# A nanobody against an antibiotic biosynthesis monooxygenase

## The starting design

The starting design was a 124-residue nanobody seated against a helix and a neighboring strand of an antibiotic biosynthesis monooxygenase from Paracoccaceae. Every structure and binding effect described here came from computation, not from experiment.

Target: MYKFIITIELEPGTRDQILARAPAAQAAARAEPGCLAYDFFTCTDDPDRLVFVEAWASKAAHEAHLEQEHTKAWIAFHEPKHRSFLFETINACA

Starting nanobody: QVQLVESGGGLVQAGDSLTLSCAASGRTLSIYSMGWFRQHPGKEREFVASIRVRNGITYYADSVKGRFTISRDDVKNMVYLQMNSLKPEDTAVYYCAAKIVRRGVLTREYNTYWGQGTQVTVSS

This is the structural model for those sequences.
């Protein structure tokens, strides 16, 4: 399993544009082989902070997701609106 | 510290082509992506194109798809924007941007750095 969280700090004023298109991006990714979770979250008291959680059956399934045309279109739309982001891999404790 | 230096801007006529270049320099660069944004007079900066270093995947704004091409020279840490079939509406200050990754044990932190910009003017 390949699971991670991305905490995103947005350019001001870009939140609603991203949220308007996020459901379609989630639906497309969730239909892909090996997608276990593809969830986008808002921060209740910071309009410029978003959190994205993904889980894939394998790293290879995630790499295949990155090659999809719908994924490329989604990244081209939302990633330029990030001032920064923090990627964190989630691993089970022993 | 990361420094980005753009070059290649200028005055051209509608239908012309132009190539922008950006050099990234600094100690121990771990570049996630490089790209171009532009700012039209009186407007906010908008995305033009980007390229991911690891796999070479490119991304374009709809307004430039099919006309602009982004490419990268890994050895020189250079990114290029080939702009074909230029239109007056492409007139803007073009900024180079780089996302630099800092790696921890379980984390990767990505931050965007900006160049100072180069003017492109397309006359009709």
């Amino acid at each position: 399993m390949y699971k991670f969280i991305i905490t995103i700090e947005l350019e001001p004023g870009t939140r609603d544009q991203i949220l308007a298109r996020a459901p379609a991006a989630q639906a497309a990714a969730r239909a892909e082989p090996g997608c276990l979770a593809y969830d986008f979250f808002t921060c209740t008291d910071d309009p410029d902070r978003l959190v994205f959680v993904e889980a894939w059956a394998s790293k290879a399934a995630h790499e295949a997701h990155l090659e999809q045309e719908h994924t490329k279109a989604w990244i081209a739309f939302h990633e330029p609106k990030h001032r920064s982001f923090l990627f964190e891999t989630i691993n089970a404790c022993a | 510290q990361v420094q980005l230096v753009e070059s290649g801007g200028g005055l051209v006529q509608a239908g012309d082509s132009l190539t922008l270049s950006c050099a990234a320099s600094g100690r121990t660069l771990s570049i996630y992506s490089m790209g171009w944004f532009r700012q039209h007079p009186g407007k906010e900066r908008e995305f033009v194109a980007s390229i991911r270093v690891r796999n070479g995947i490119t991304y374009y704004a709809d307004s430039v798809k099919g006309r602009f091409t982004i490419s990268r020279d890994d050895v020189k840490n250079m990114v290029y924007l080939q702009m074909n079939s230029l239109k007056p509406e492409d007139t803007a200050v073009y900024y180079c941007a780089a996302k630099i990754v800092r790696r921890g044990v379980l984390t990767r932190e990505y931050n965007t750095y900006w160049g100072q910009g180069t003017q492109v003017t397309v006359s009709s």

Numbering runs sequentially along each chain, without an antibody scheme. The binder's CDR3 lay along the target's strand, where Leu106, Arg108 and Tyr110 paired backbone to backbone with target Thr89, Phe87 and Phe85, respectively. On the helix, binder Tyr59 rested against target Lys72, Ile75 and Ala76, while framework residues Phe37 and Phe47 covered target Pro80. The target's Glu79 engaged Tyr32 of CDR1 and Arg52 of CDR2.

Each candidate was made from, and compared with, the best design so far, which I call the template.

## Around the target's Glu79 and Phe85

The first candidate carried Lys99Asn, at a CDR3 lysine that lay against the target's Phe85. The predicted effect was negative, and the template stayed. No reliable pose emerged, but asparagine was probably too short to stand in for lysine, and it also gave up the charge.

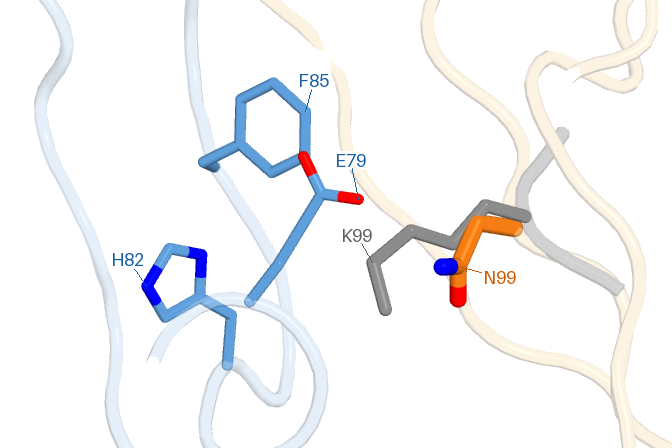
Lys99Asn overlaid on the earlier design's pose near target Glu79, His82 and Phe85, with the old side chain gray, the new one orange and target residues blue. In every panel, a dashed line is a polar contact in that particular model; the discussion ignores those that don't recur across predictions.

Arg52Glu reversed the charge of the CDR2 residue that formed a salt bridge with the target's Glu79. The calculation disfavored it. The nanobody could not be placed with confidence, and repulsion between facing carboxylates was the likely trouble.

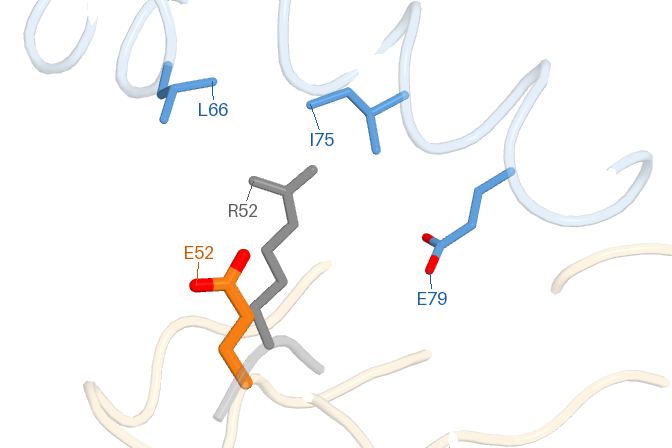
Arg52Glu shown with target Leu66, Ile75 and Glu79.

In Tyr32Met/Leu106Ile, the original tyrosine hydrogen-bonded to target Glu79 and touched Phe85, while the leucine's backbone paired with target Thr89. The modelled interaction got weaker, and the pose was uncertain. Methionine lacks tyrosine's hydroxyl, and isoleucine crowds its own backbone, so either edit could have been responsible.

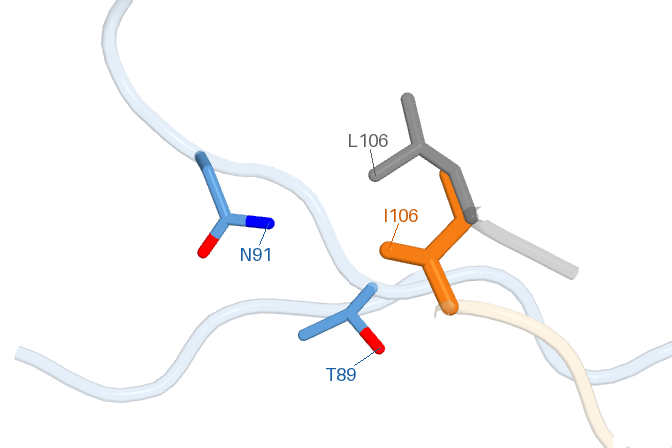
Leu106Ile beside the target's Thr89 and Asn91.

## CDR3 along the target's strand

Asn111Ile/Thr112Val replaced an asparagine that only grazed target Arg83 and Ser84, and a threonine that hydrogen-bonded to the backbone of Arg83. This candidate was disfavored by the calculation and had no dependable pose. Valine keeps threonine's shape without its hydroxyl, so a lost polar contact was plausible, though the edits could not be separated.

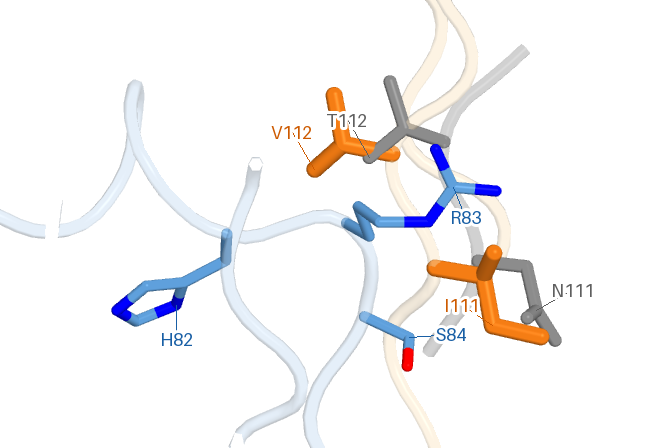
Asn111Ile/Thr112Val with target His82, Arg83 and Ser84.

Next came Arg108Tyr. The binder's arginine met the target's Phe87 through both packing and a backbone hydrogen bond. The predicted effect was roughly neutral, so the template kept its arginine. With the placement uncertain, I could not tell whether the new ring found a partner.

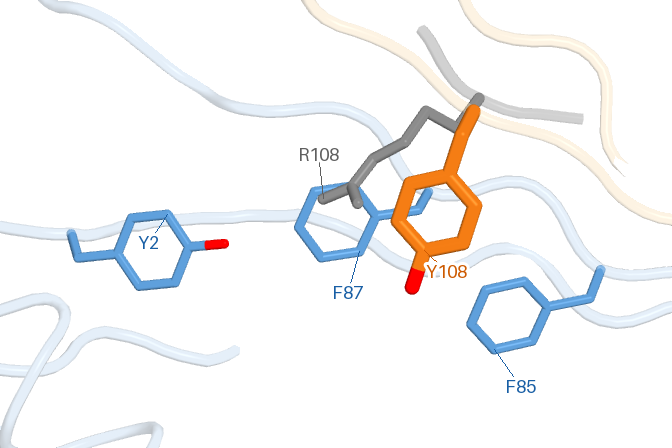
Arg108Tyr near target Tyr2, Phe85 and Phe87.

Arg108Met put a different side chain at that same contact with target Phe87. The modelled interaction got stronger, and this candidate became the template. Met108 kept the backbone bond and lay against both Phe85 and Phe87 of the target, suggesting that a slender, flexible chain fitted these rings well. Elsewhere, binder Tyr110 gained a hydrogen bond to target His82, and Thr112 traded its bond to the Arg83 backbone for one to the His82 backbone. Binder Tyr32 and Lys99 stopped packing against Phe85.

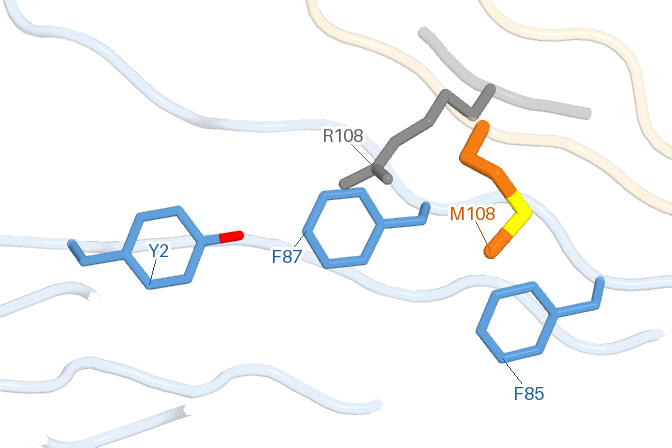
Arg108Met among the target's Tyr2, Phe85 and Phe87.

Tyr110Met changed a binder residue that now hydrogen-bonded to target His82, besides touching Phe85 and pairing with its backbone. The predicted effect was strongly positive, and Met110 was carried forward. It kept its hold on Phe85 and added packing against target Ser84, while giving up the bond to His82. Binder Tyr32 now engaged both Glu79 and Phe85, and Arg54 formed a salt bridge with target Glu63. A flexible chain in place of a rigid ring may have let the neighboring loops settle more closely.

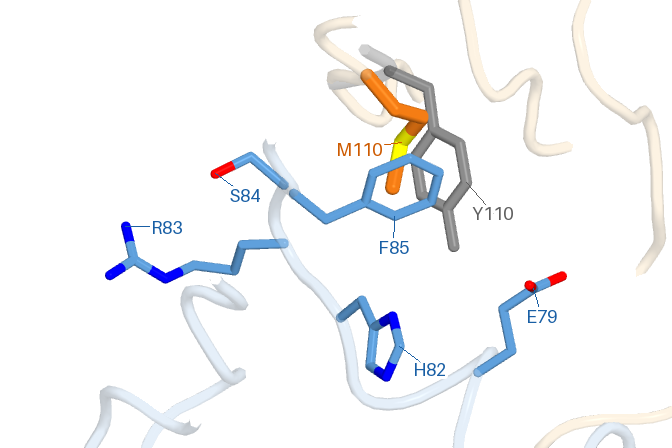
Tyr110Met with target Glu79, His82, Arg83, Ser84 and Phe85.

Tyr32Ser/Met110Asn altered the tyrosine spanning target Glu79 and Phe85, together with the methionine lying on Ser84 and Phe85. The calculation strongly disfavored the pair and gave no trustworthy pose. Both replacements were small and polar, which probably left the Phe85 ring poorly covered, but neither could be blamed alone.

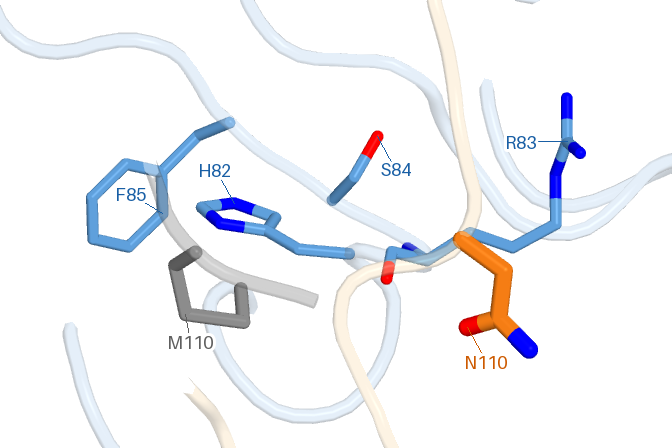
Met110Asn superimposed on the earlier design's pose, beside target His82, Arg83, Ser84 and Phe85.

Arg52His/Met110Phe involved the salt bridge to target Glu79 and, again, the methionine over Ser84 and Phe85. The modelled interaction became much weaker. His52 made only a hydrogen bond to Glu79, and Phe110 kept the Phe85 contacts but not the packing on Ser84. Binder Lys99 and Thr107 gained contact with target Phe85 and Glu88, respectively, while Arg54 lost its salt bridge and Met108 left Phe85. Reduced charge at 52, a rigid ring at 110, or both may have been costly.

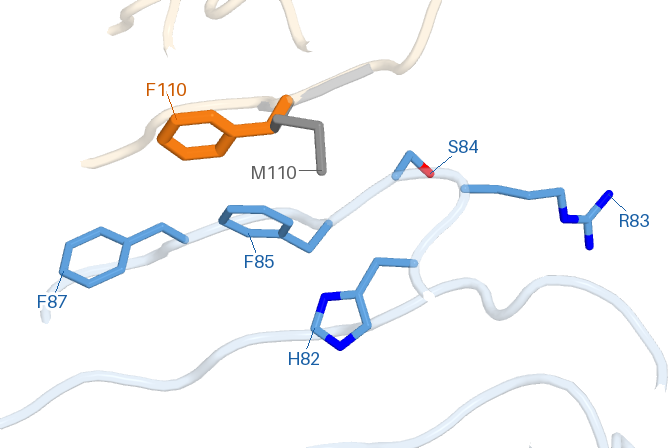
Met110Phe against target His82, Arg83, Ser84, Phe85 and Phe87.

With Met108Trp, the largest side chain replaced the methionine that touched target Phe85 and Phe87. The predicted effect was strongly negative. Trp108 preserved the backbone bond to Phe87 but packed against neither ring, although binder Thr107 picked up target Glu88. The indole may have been too bulky to fit, since the smaller tyrosine ring had been tolerated in an earlier template.

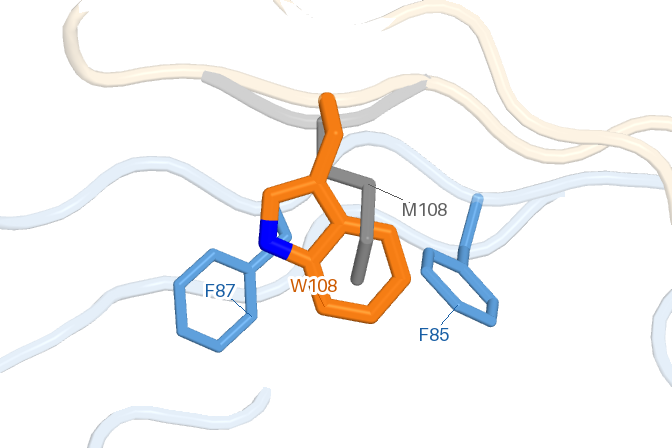
Met108Trp next to target Phe85 and Phe87.

## The helix and the loop at His82

Arg52Val put a short hydrophobic residue in place of the binder's salt-bridge partner for target Glu79. It was heavily disfavored by the calculation, with no convincing pose. Because valine adds no negative charge, this suggested that the arginine was valuable in itself, beyond simply avoiding repulsion.

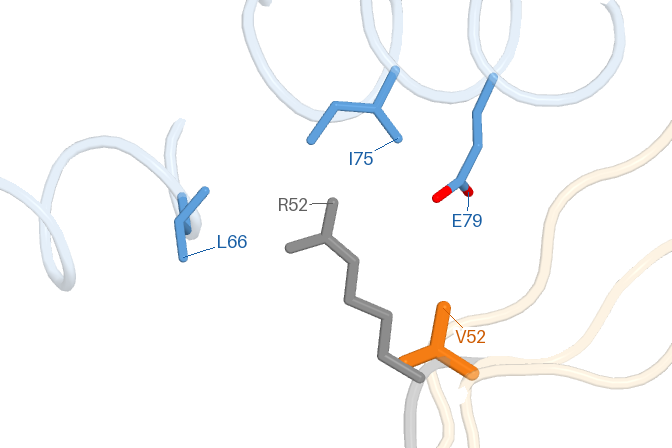
Arg52Val with the target's Leu66, Ile75 and Glu79.

Arg54Ser/Lys99Arg changed an arginine that formed a salt bridge with target Glu63, and a lysine that in this template hydrogen-bonded to the backbone of target His82. The calculation favored this candidate, which became the template. Ser54 had no consistent partner, Arg99 kept the His82 bond, and binder Thr112 lost its bonds to the backbones of His82 and Arg83. These contacts did not explain the gain, and neither edit could claim it alone. The Glu63 salt bridge, however, appeared dispensable.

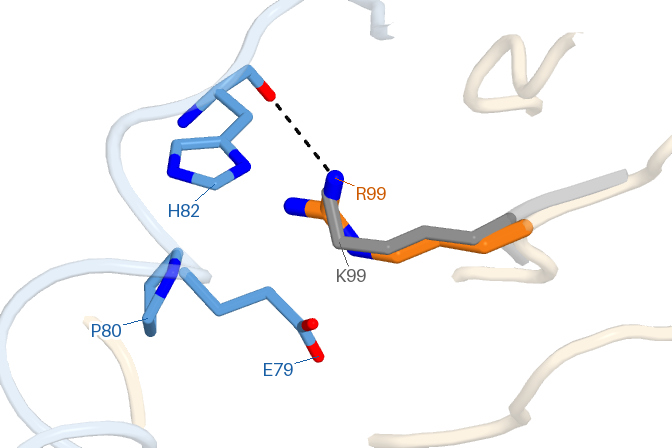
Lys99Arg near target Glu79, Pro80 and His82.

By then the binder's Thr112 only brushed target His82 and Arg83, and the next edit was Thr112Leu. The modelled interaction weakened sharply, even though Leu112 made a backbone hydrogen bond with Arg83. The contacts offered no explanation, although this edit, like the earlier valine, removed a small polar side chain.

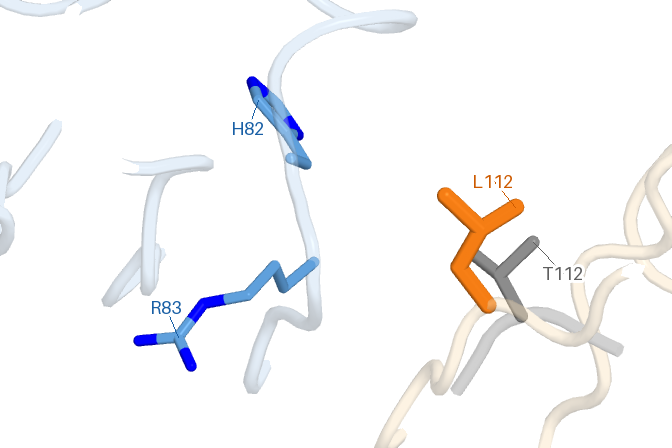
Thr112Leu alongside target His82 and Arg83.

Arg99Gln replaced the binder's hydrogen-bond donor to the backbone of target His82. Its predicted effect was strongly negative, and the pose was unresolved. Glutamine can also donate hydrogen bonds, so the missing length or positive charge probably mattered, as with asparagine earlier.

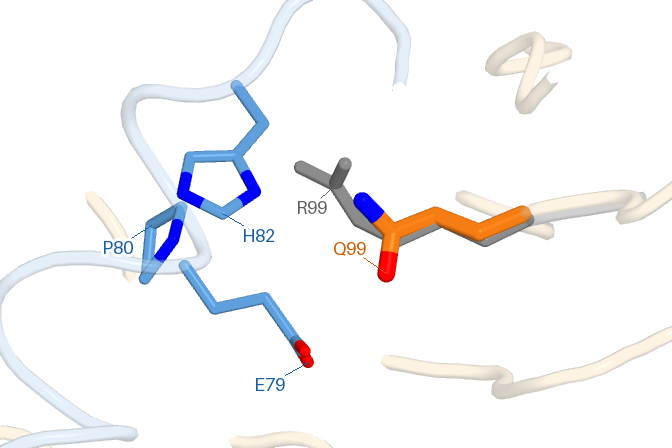
Arg99Gln laid onto the earlier design's pose, with target Glu79, Pro80 and His82.

In CDR2, Ile57Arg changed an isoleucine nestled against the target's Leu66, Glu67 and Lys72. The calculation disfavored it by a wide margin. Arg57 formed a salt bridge with Glu67, and binder Thr112 regained its bonds to the target backbone, but the isoleucine's packing disappeared and binder Phe47 lost target Ala76. The ion pair apparently could not repay the lost fit against the helix, and the nearby Lys72 may have repelled the new charge.

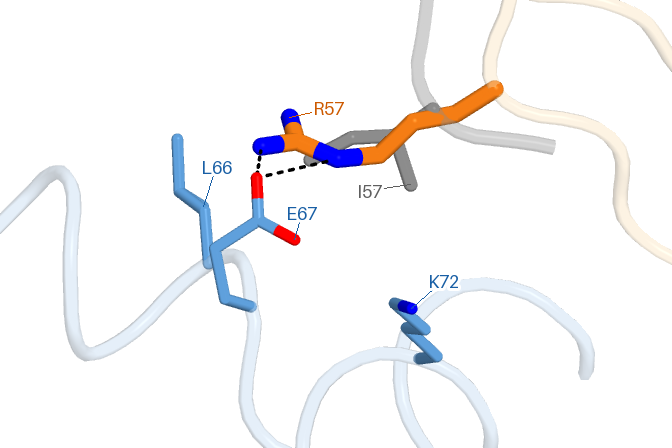
Ile57Arg facing target Leu66, Glu67 and Lys72.

Arg99Phe placed an aromatic ring where the binder's arginine bonded to the backbone of target His82. The modelled interaction got far weaker, and no pose was credible. Phenylalanine has neither a charge nor a side-chain donor, so bulk alone did not seem to serve here.

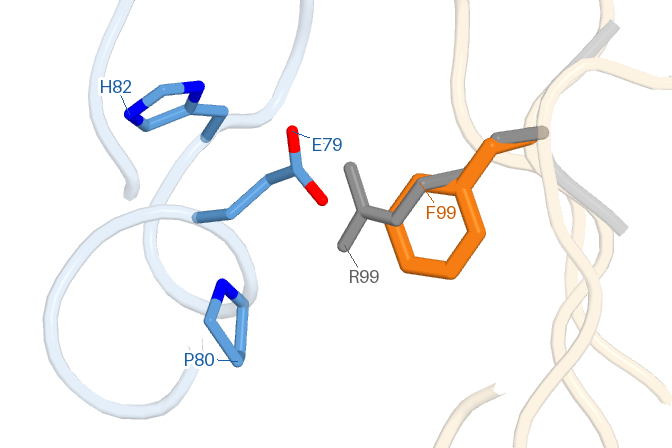
Arg99Phe with the target's Glu79, Pro80 and His82.

## Backbone pairing at Phe87 and Thr89

Leu106Gly/Met108Glu changed binder residues whose backbones paired with target Thr89 and Phe87, with the methionine also lying on Phe85 and Phe87. The predicted effect was positive, and both edits entered the template. The backbone bonds survived, but Glu108 did not retain methionine's packing, and binder Met110 lost target Ser84. Meanwhile, binder Arg99 came to rest against target His82 and Phe85, and Thr107 against Glu88. The loop may have settled differently, through glycine's flexibility or the new charge, but the credit could not be divided.

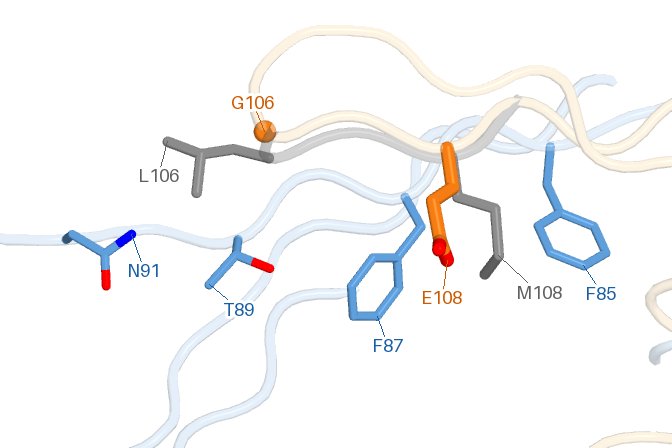
Leu106Gly/Met108Glu along target Phe85, Phe87, Thr89 and Asn91.

Tyr32Asn/Glu108Asp shortened both the tyrosine that engaged target Glu79 and Phe85 and the glutamate whose backbone paired with Phe87. This candidate was strongly disfavored by the calculation and could not be reliably placed. Losing the tyrosine's ring and reach was one plausible cause. Aspartate's poor suitability for an extended strand was another.

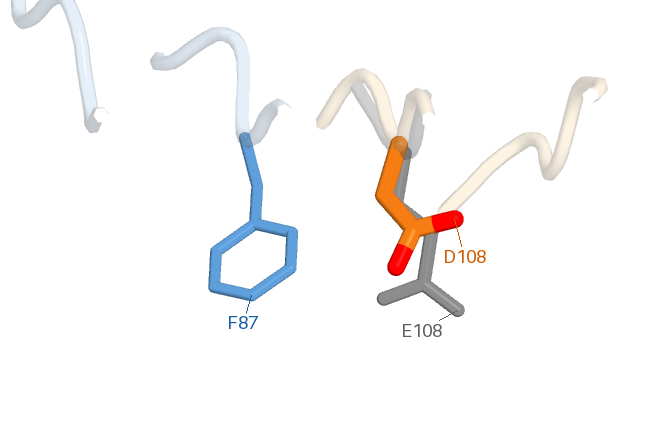
Glu108Asp beside the target's Phe87.

## The resulting interface

The best design overall was the Leu106Gly/Met108Glu candidate, which differed from the start by Arg54Ser/Lys99Arg/Leu106Gly/Arg108Glu/Tyr110Met. Its modelled interaction was far stronger than the starting design's, and its interface was predicted with confidence.

Final nanobody: QVQLVESGGGLVQAGDSLTLSCAASGRTLSIYSMGWFRQHPGKEREFVASIRVSNGITYYADSVKGRFTISRDDVKNMVYLQMNSLKPEDTAVYYCAARIVRRGVGTEEMNTYWGQGTQVTVSS

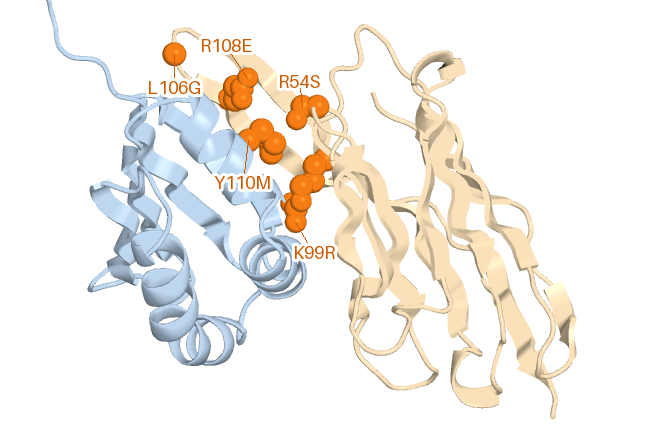
The whole final complex, with the target pale blue, the binder pale orange and side chains that differ from the start as orange spheres.

## What this target wants from a binder

Along the target's strand, the predictions favored a CDR3 whose positions 106, 108 and 110 paired by backbone with Thr89, Phe87 and Phe85. Methionine at 110 gave the clearest single gain. Position 108 accepted methionine, or glutamate alongside Gly106, so its backbone bond seemed more important than hydrophobic packing.

Around the target's Glu79 and His82, the predictions favored long, positively charged side chains: arginine at binder position 52, and arginine or lysine at 99. They also supported keeping Tyr32 between target Glu79 and Phe85, although it was only ever replaced along with another residue. On the helix, the preferred design packed with Ile57, together with Tyr59, Phe37 and Phe47, which were never varied.

The calculations argued against neutral or acidic residues at binder position 52, uncharged ones at 99, tryptophan at 108, and hydrophobic replacements for Thr112. They also disfavored trading the packing at 57 for a salt bridge. The charge pairing to protect was the one with the target's Glu79, since the best design did without salt bridges to Glu63 and Glu67.